# Side chains at the interface of a minibinder and a DUF3090 protein

The target is a DUF3090 domain-containing protein from Micrococcaceae: MTATVNEFNWPDRIVIGTIGEPGSRTFYLQARAGSELASIALEKQQAAVVAEMIDEILDQLSTVEGNPFSVPEHTPVELVDNEALEEVDELFRVGSMNLGWDASVAQVVLEAFSLNEEDEETYDPDGPGALMRVRMPVGTARAFAMRTHEIVAAGRPMCANCGYPIDPDGHTCQDENGQ

The starting design is a 63-residue minibinder: MPELIRLLKESDGYFFLMIEVDGKRVSTRIKAADSSDEIDRIARDLFGQLAPEKREKVEEMLQ

The predicted pose of the binder on its target:
Amino acid sequence: MTATVNEFNWPDRIVIGTIGEPGSRTFYLQARAGSELASIALEKQQAAVVAEMIDEILDQLSTVEGNPFSVPEHTPVELVDNEALEEVDELFRVGSMNLGWDASVAQVVLEAFSLNEEDEETYDPDGPGALMRVRMPVGTARAFAMRTHEIVAAGRPMCANCGYPIDPDGHTCQDENGQ
Amino acid sequence: MPELIRLLKESDGYFFLMIEVDGKRVSTRIKAADSSDEIDRIARDLFGQLAPEKREKVEEMLQ
């Protein structure tokens, strides 16, 4: 009815992943806080931009003398979420996204707004559409961006044996599947 | 630090990326066909226009 905001102020999990075959994959942003789980559909381009913009925000913060926000120079590998998406029940498809920095709590804030099915030109982010807001401490944000870059670039699951993406038609551990 | 970074999916299949710092806005469009490497470069370059050494150039463009 009017429950249009899904807030994850301290998520246990935040990841972008895919479902489907290479060439027809659907990207999802998934967040979890306790028993609350939300999944929203987005485009490869949206995922790529978000990951790069988060990296740029964090890089800029890390150049402040003394690194007062303790931005990790390198991704804390223990925070990288390599698990498969949990059960996806699509909440909405993303039309627009905002990224910001909240210095008072040292968090990156991501807001995603639904496509307005009646909006042929632009989505109004201040309208009555659905919203998902996720807050990420700097370490989590680094890990999220790193994993998102991997998912966008790879397009396929990674082979545990050679570390290269797995082709859905079959996989050989050689340069055919190299990235 | 930007006051707002906004990415909007447009009806024609392009993506509009806008960054606002100190009331100044820079923007670009990303084509649906752009590769992930090109998207990373486009986004990084737009953000770089707001680096201290490049803010004078952005202000000139807005005037």

The site combines a target helix, which carries Gln45, Val49, Glu52, Met53, Ile57 and Gln60, with a neighbouring strand running from Gly95 to Trp101. The binder's first strand pairs with that strand through backbone hydrogen bonds, while its second strand and its helix face the target helix.

Nothing here is measured in a laboratory: structures and outcomes alike are computed predictions. Each step makes one mutation in the current lead, the best design so far.

## The binder's helix against the target's

Is the Phe47 to Leu variant predicted to bind the target worse than the starting design? Yes, it is. From the binder's helix, Phe47 lies against target Met53, Glu56, Ile57 and Gln60. Leucine keeps Met53 and Glu56 but no longer reaches the others. Both side chains are hydrophobic, so the breadth of the ring probably matters.

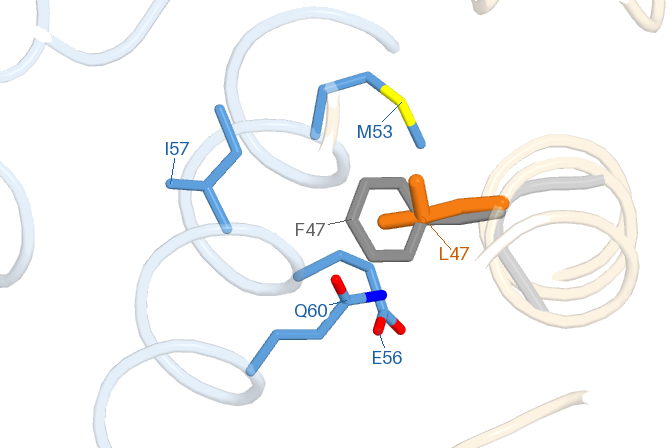
Binder Phe47 to Leu, with the old side chain in gray, the new one in orange, and target Met53, Glu56, Ile57 and Gln60 in blue. Here and below, any dashes link polar atoms that lie close in one sampled model; the discussion ignores those that don't recur across predictions.

Is Ala43 to Phe beneficial, detrimental or neutral in the prediction? Detrimental. This helix alanine rests against target Glu52, whereas phenylalanine meets Met53 and the binder shifts. Some contacts form elsewhere, but binder Ile5 leaves target Leu99 and binder Leu17 leaves target Val49. The ring seems too bulky for the space between the helices.

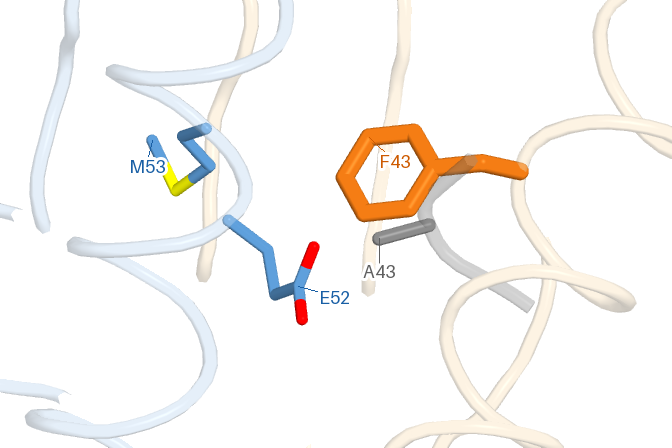
Binder Ala43 to Phe, with target Glu52 and Met53.

## The first strand and the loop beyond it

Would you agree that Arg6 to His gives a better predicted binder? The model disagrees; it is about equal. Arginine on the binder's first strand hydrogen-bonds to target Asn98, and histidine does the same. That bond may count for more than arginine's length or full positive charge.

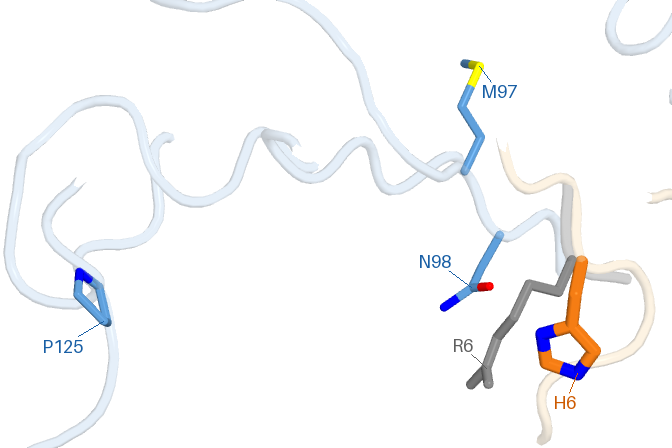
Binder Arg6 to His, with target Met97, Asn98 and Pro125.

Would Ser11 to Leu be expected to give you a better binder? No, a far worse one. Binder Ser11 sits in a loop and makes no consistent contact with the target, and the leucine variant cannot be placed reliably. Contacts do not explain this result, though the loop may need a small polar residue to hold its shape.

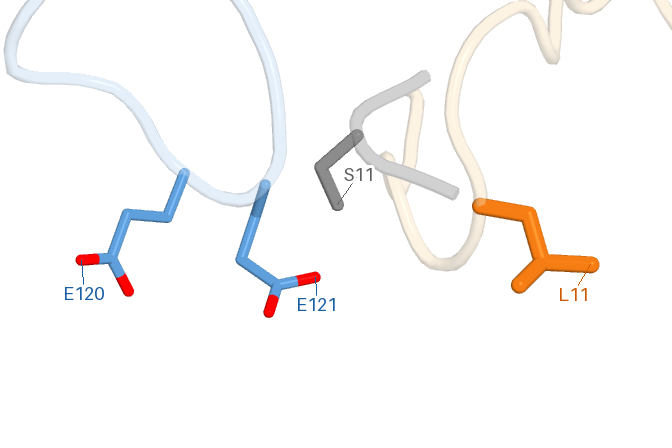
Binder Ser11 to Leu, with the variant overlaid on the earlier pose beside target Glu120 and Glu121.

How does Arg6 to Lys look for binding? Poor; predicted binding deteriorates. Lysine keeps the positive charge but only grazes target Met97 and Asn98, and the hydrogen bond is gone. Binder Phe47 also slips off target Ile57, although other contacts appear. Together with the histidine result, this suggests that charge alone cannot replace the bond to Asn98.

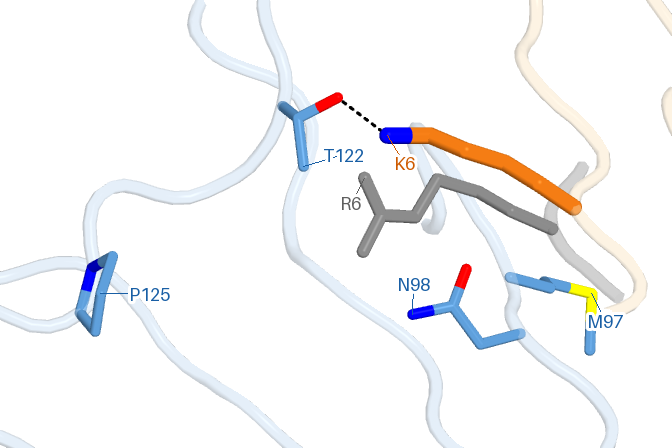
Binder Arg6 to Lys, with target Met97, Asn98, Thr122 and Pro125.

Would the Leu7 to Asp variant bind less well than the current lead? Yes, it is predicted to bind far less well. Binder Leu7 nestles against target Gln46 and Val49 while its backbone pairs with target Met97. With aspartate, no dependable binding arrangement emerges. Burying a carboxylate in place of a hydrophobic side chain is costly, and here it may disrupt the strand pairing too.

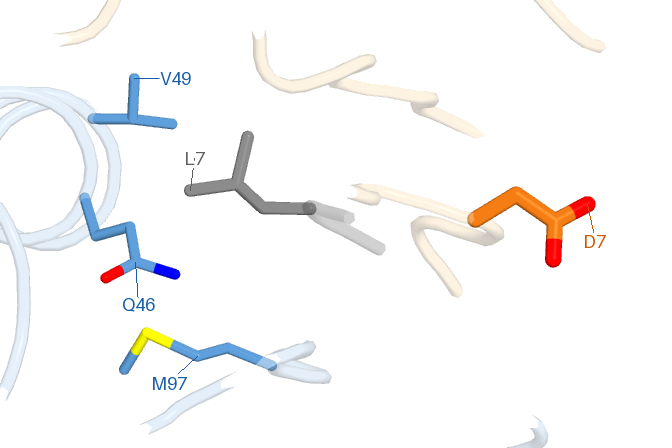
Binder Leu7 to Asp, with the variant overlaid on the earlier pose beside target Gln46, Val49 and Met97.

## Along the target helix

Is the Asp40 to Met variant worse at binding than the current lead? No, it is predicted to be better, and it replaces the starting design as the lead. Asp40, on the binder's helix, holds a negative charge close to target Glu52. Methionine instead lies against target Ala48 and Glu52. The gain plausibly comes from removing repulsion and adding nonpolar contact, effects this mutation cannot separate.

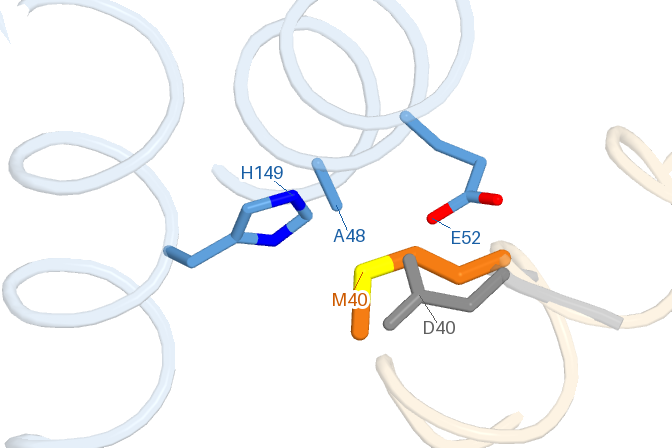
Binder Asp40 to Met, with target Ala48, Glu52 and His149.

Which word fits the predicted effect of Ala32 to Ser: beneficial, detrimental or neutral? Neutral, so alanine stays. This binder loop residue hydrogen-bonds to target Gln45 through its backbone, which either amino acid can do. Serine adds some contact with Gln45, to no evident benefit.

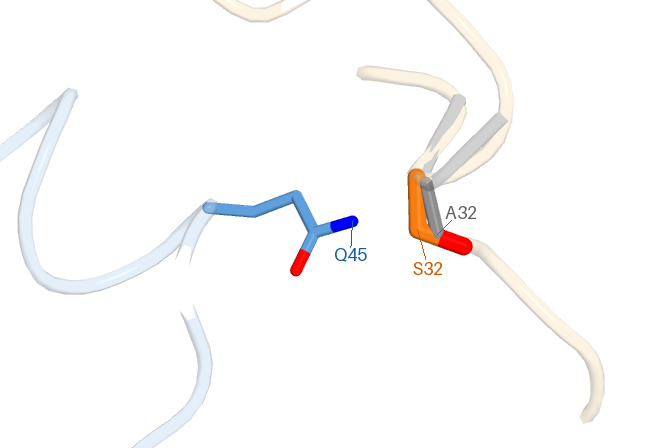
Binder Ala32 to Ser, with target Gln45.

Does the prediction support a claim that Ile5 to Val improves binding? It does not; the two are about equal, and isoleucine stays. On the binder's first strand, valine keeps the backbone bond to target Leu99 and the contact with Met53, but gives up Ile57. Both residues are branched and suit a strand, which may be why the shorter one is tolerated.

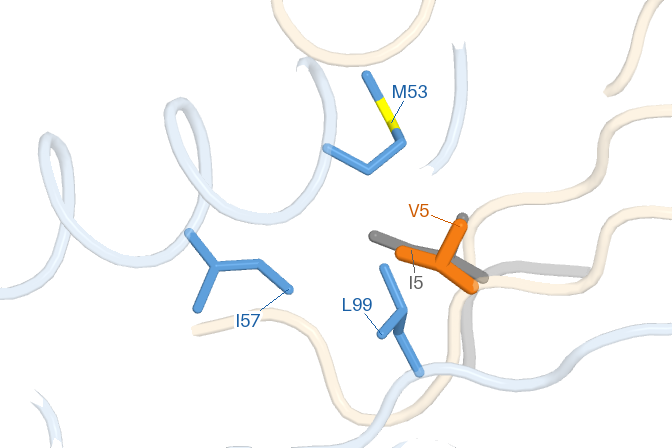
Binder Ile5 to Val, with target Met53, Ile57 and Leu99.

Would choosing Phe15 to Tyr give you a better binder than you have now? Yes, a better predicted binder, and it becomes the current lead. On the binder's second strand, phenylalanine touches target Glu43, Gln45 and Gln46. Tyrosine stays against both glutamines and adds hydrogen bonds to Glu43 and Gln45. Its hydroxyl appears to suit this polar patch, at least in this design.

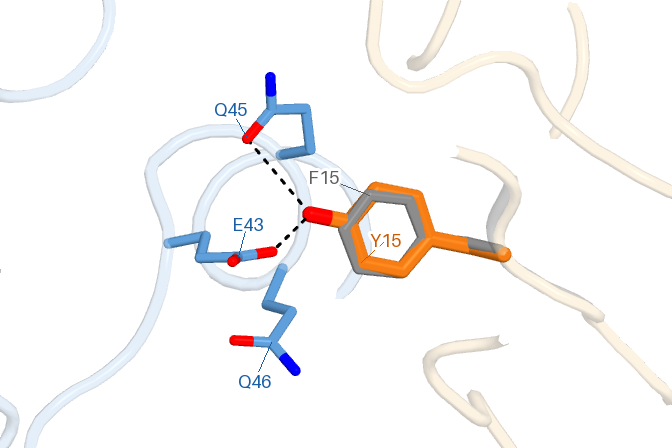
Binder Phe15 to Tyr, with target Glu43, Gln45 and Gln46.

How does Arg44 to Lys look for binding? Unremarkable, with predicted binding about unchanged, so arginine stays. From the binder's helix, Arg44 lies along target Glu52 and Glu56 and forms a salt bridge with Glu52. Lysine still touches both but lacks the bridge, suggesting that this ion pair contributes little.

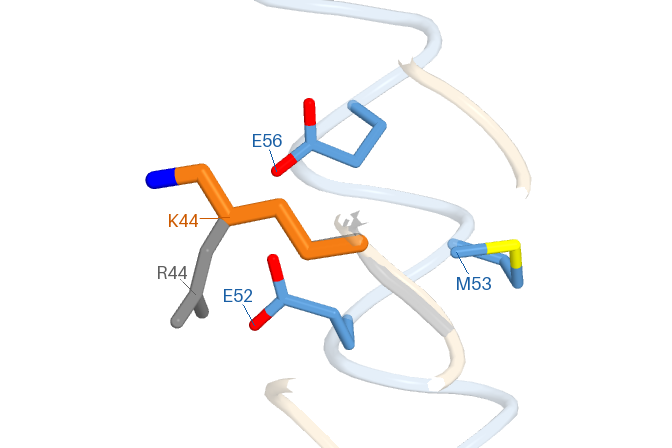
Binder Arg44 to Lys, with target Glu52, Met53 and Glu56.

## Beside the target strand

Would the Arg6 to Gln variant be expected to bind less well than the current lead? No, about as well, and the lead keeps arginine. Glutamine is uncharged, yet its amide preserves the hydrogen bond to target Asn98. As with histidine and lysine, the outcome follows that bond more closely than it follows charge.

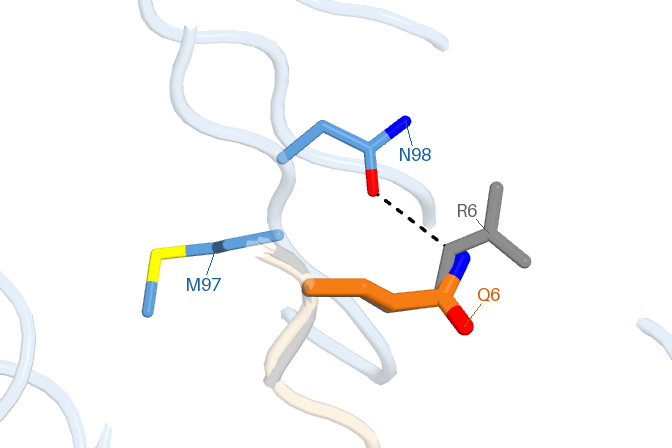
Binder Arg6 to Gln, with target Met97 and Asn98.

Is the Leu4 to Asp variant a worse binder than the current lead? Yes, the prediction is worse. Leu4, on the binder's first strand, leans on target Asn98, while aspartate only brushes Asn98 and Leu99. The hydrogen bond from binder Arg6 to target Asn98 also disappears. Either loss could contribute, as could aspartate's poor fit to strands.

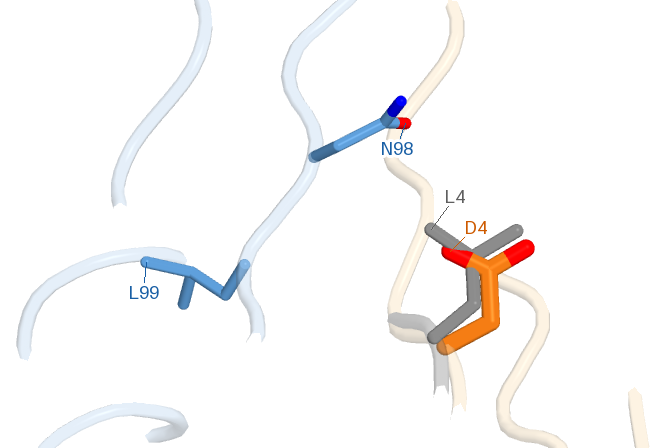
Binder Leu4 to Asp, with target Asn98 and Leu99.

## The two ends of the target helix

Is the computed effect of Val58 to Asn beneficial, detrimental or neutral? Neutral, and valine stays. Val58, far along the binder's helix, touches target Val64, whereas asparagine finds no lasting partner on the target. This peripheral contact apparently adds little to the current lead.

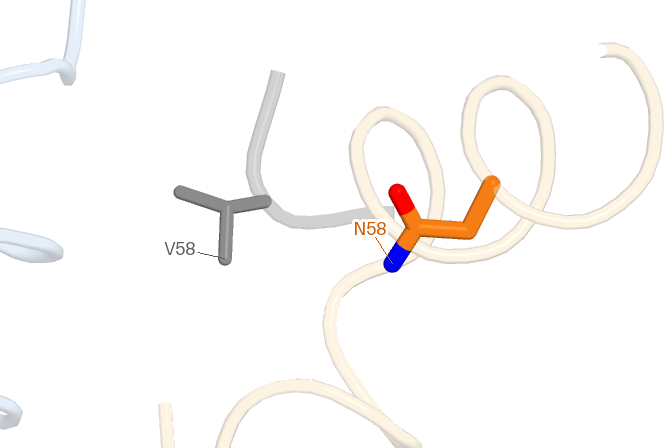
Binder Val58 to Asn, with the old binder overlaid on the new pose and no target residue near enough to draw.

Would you agree that Lys54 to Phe makes a better binder? The model agrees, predicting better binding, and this variant becomes the current lead. Lys54, on the binder's helix, hardly reaches target Gln60. Phenylalanine settles among target Ile57, Gln60, Leu61 and Trp101, a largely hydrophobic patch that probably suits a ring better than a charged amine. The strand adjusts too: binder Leu4 trades target Asn98 for Ile57 and gains a backbone bond to target Leu99.

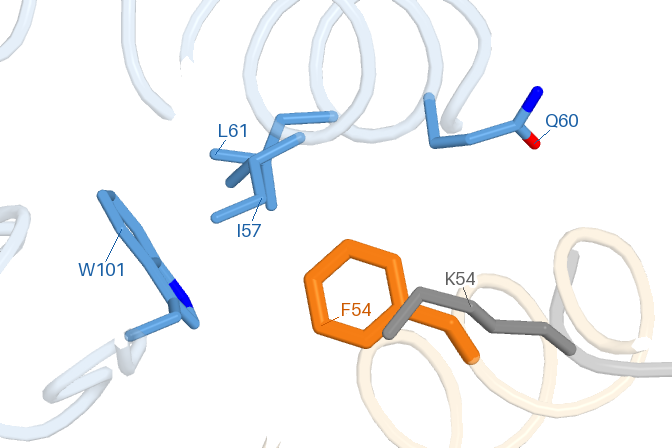
Binder Lys54 to Phe, with target Ile57, Gln60, Leu61 and Trp101.

Would changing Tyr15 to Phe now give you a better binder? No, the prediction is equivalent, so tyrosine stays. Phenylalanine loses the hydrogen bonds to target Glu43 and Gln45 but still touches both, along with Gln46. The hydroxyl that helps earlier is dispensable here. The local contacts do not explain the difference; perhaps binder Phe54 steadies the complex enough to mask it.

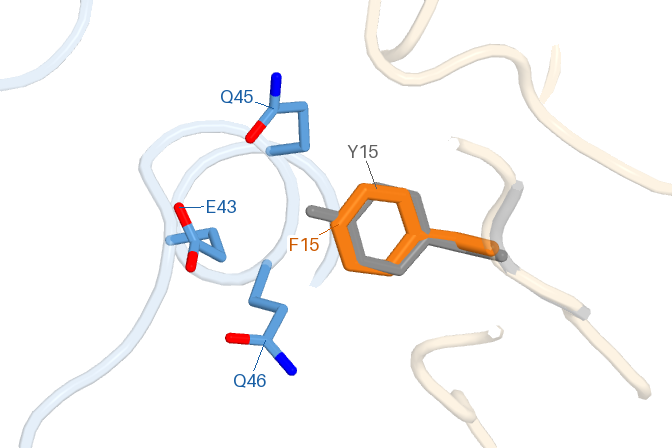
Binder Tyr15 to Phe, with target Glu43, Gln45 and Gln46.

## The whole interface

The best design carries Asp40 to Met, Phe15 to Tyr and Lys54 to Phe, and its confidently modelled interface ranks far above that of the start: MPELIRLLKESDGYYFLMIEVDGKRVSTRIKAADSSDEIMRIARDLFGQLAPEFREKVEEMLQ

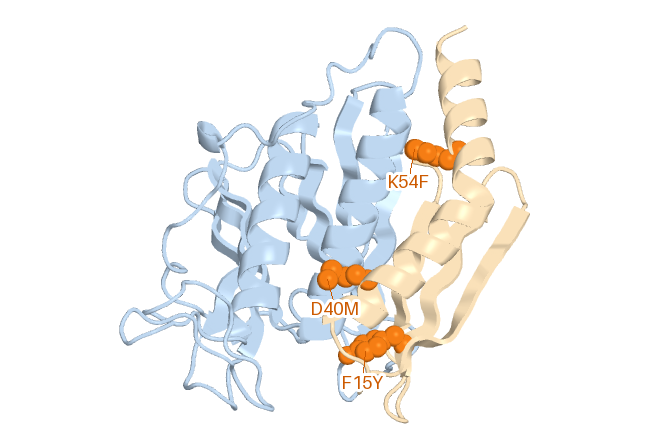
The final complex, with the target in pale blue, the binder in pale orange and the side chains that differ from the start as orange spheres.

The predictions favor a binder that pairs its first strand with target Gly95, Met97 and Leu99 and covers the adjacent helix with hydrophobic side chains. On that binder strand, they favor leucine over aspartate at position 4 and especially at 7, while position 5 accepts isoleucine or valine. Position 6 does best with arginine, histidine or glutamine, each able to hydrogen-bond to target Asn98, although that bond is not a steady feature of the final model.

On the binder's helix, they favor phenylalanine at 47 and 54, together covering target Met53, Ile57, Leu61 and Trp101, with a small residue at 43 and methionine at 40. Binder position 15 takes either ring tried, with tyrosine ahead only before Phe54 is present.

The changes to avoid, by these predictions, are a negative charge facing target Glu52 or replacing binder Leu4 or Leu7, lysine at binder position 6, a bulky ring at 43, and leucine in place of binder Phe47 or the loop's Ser11.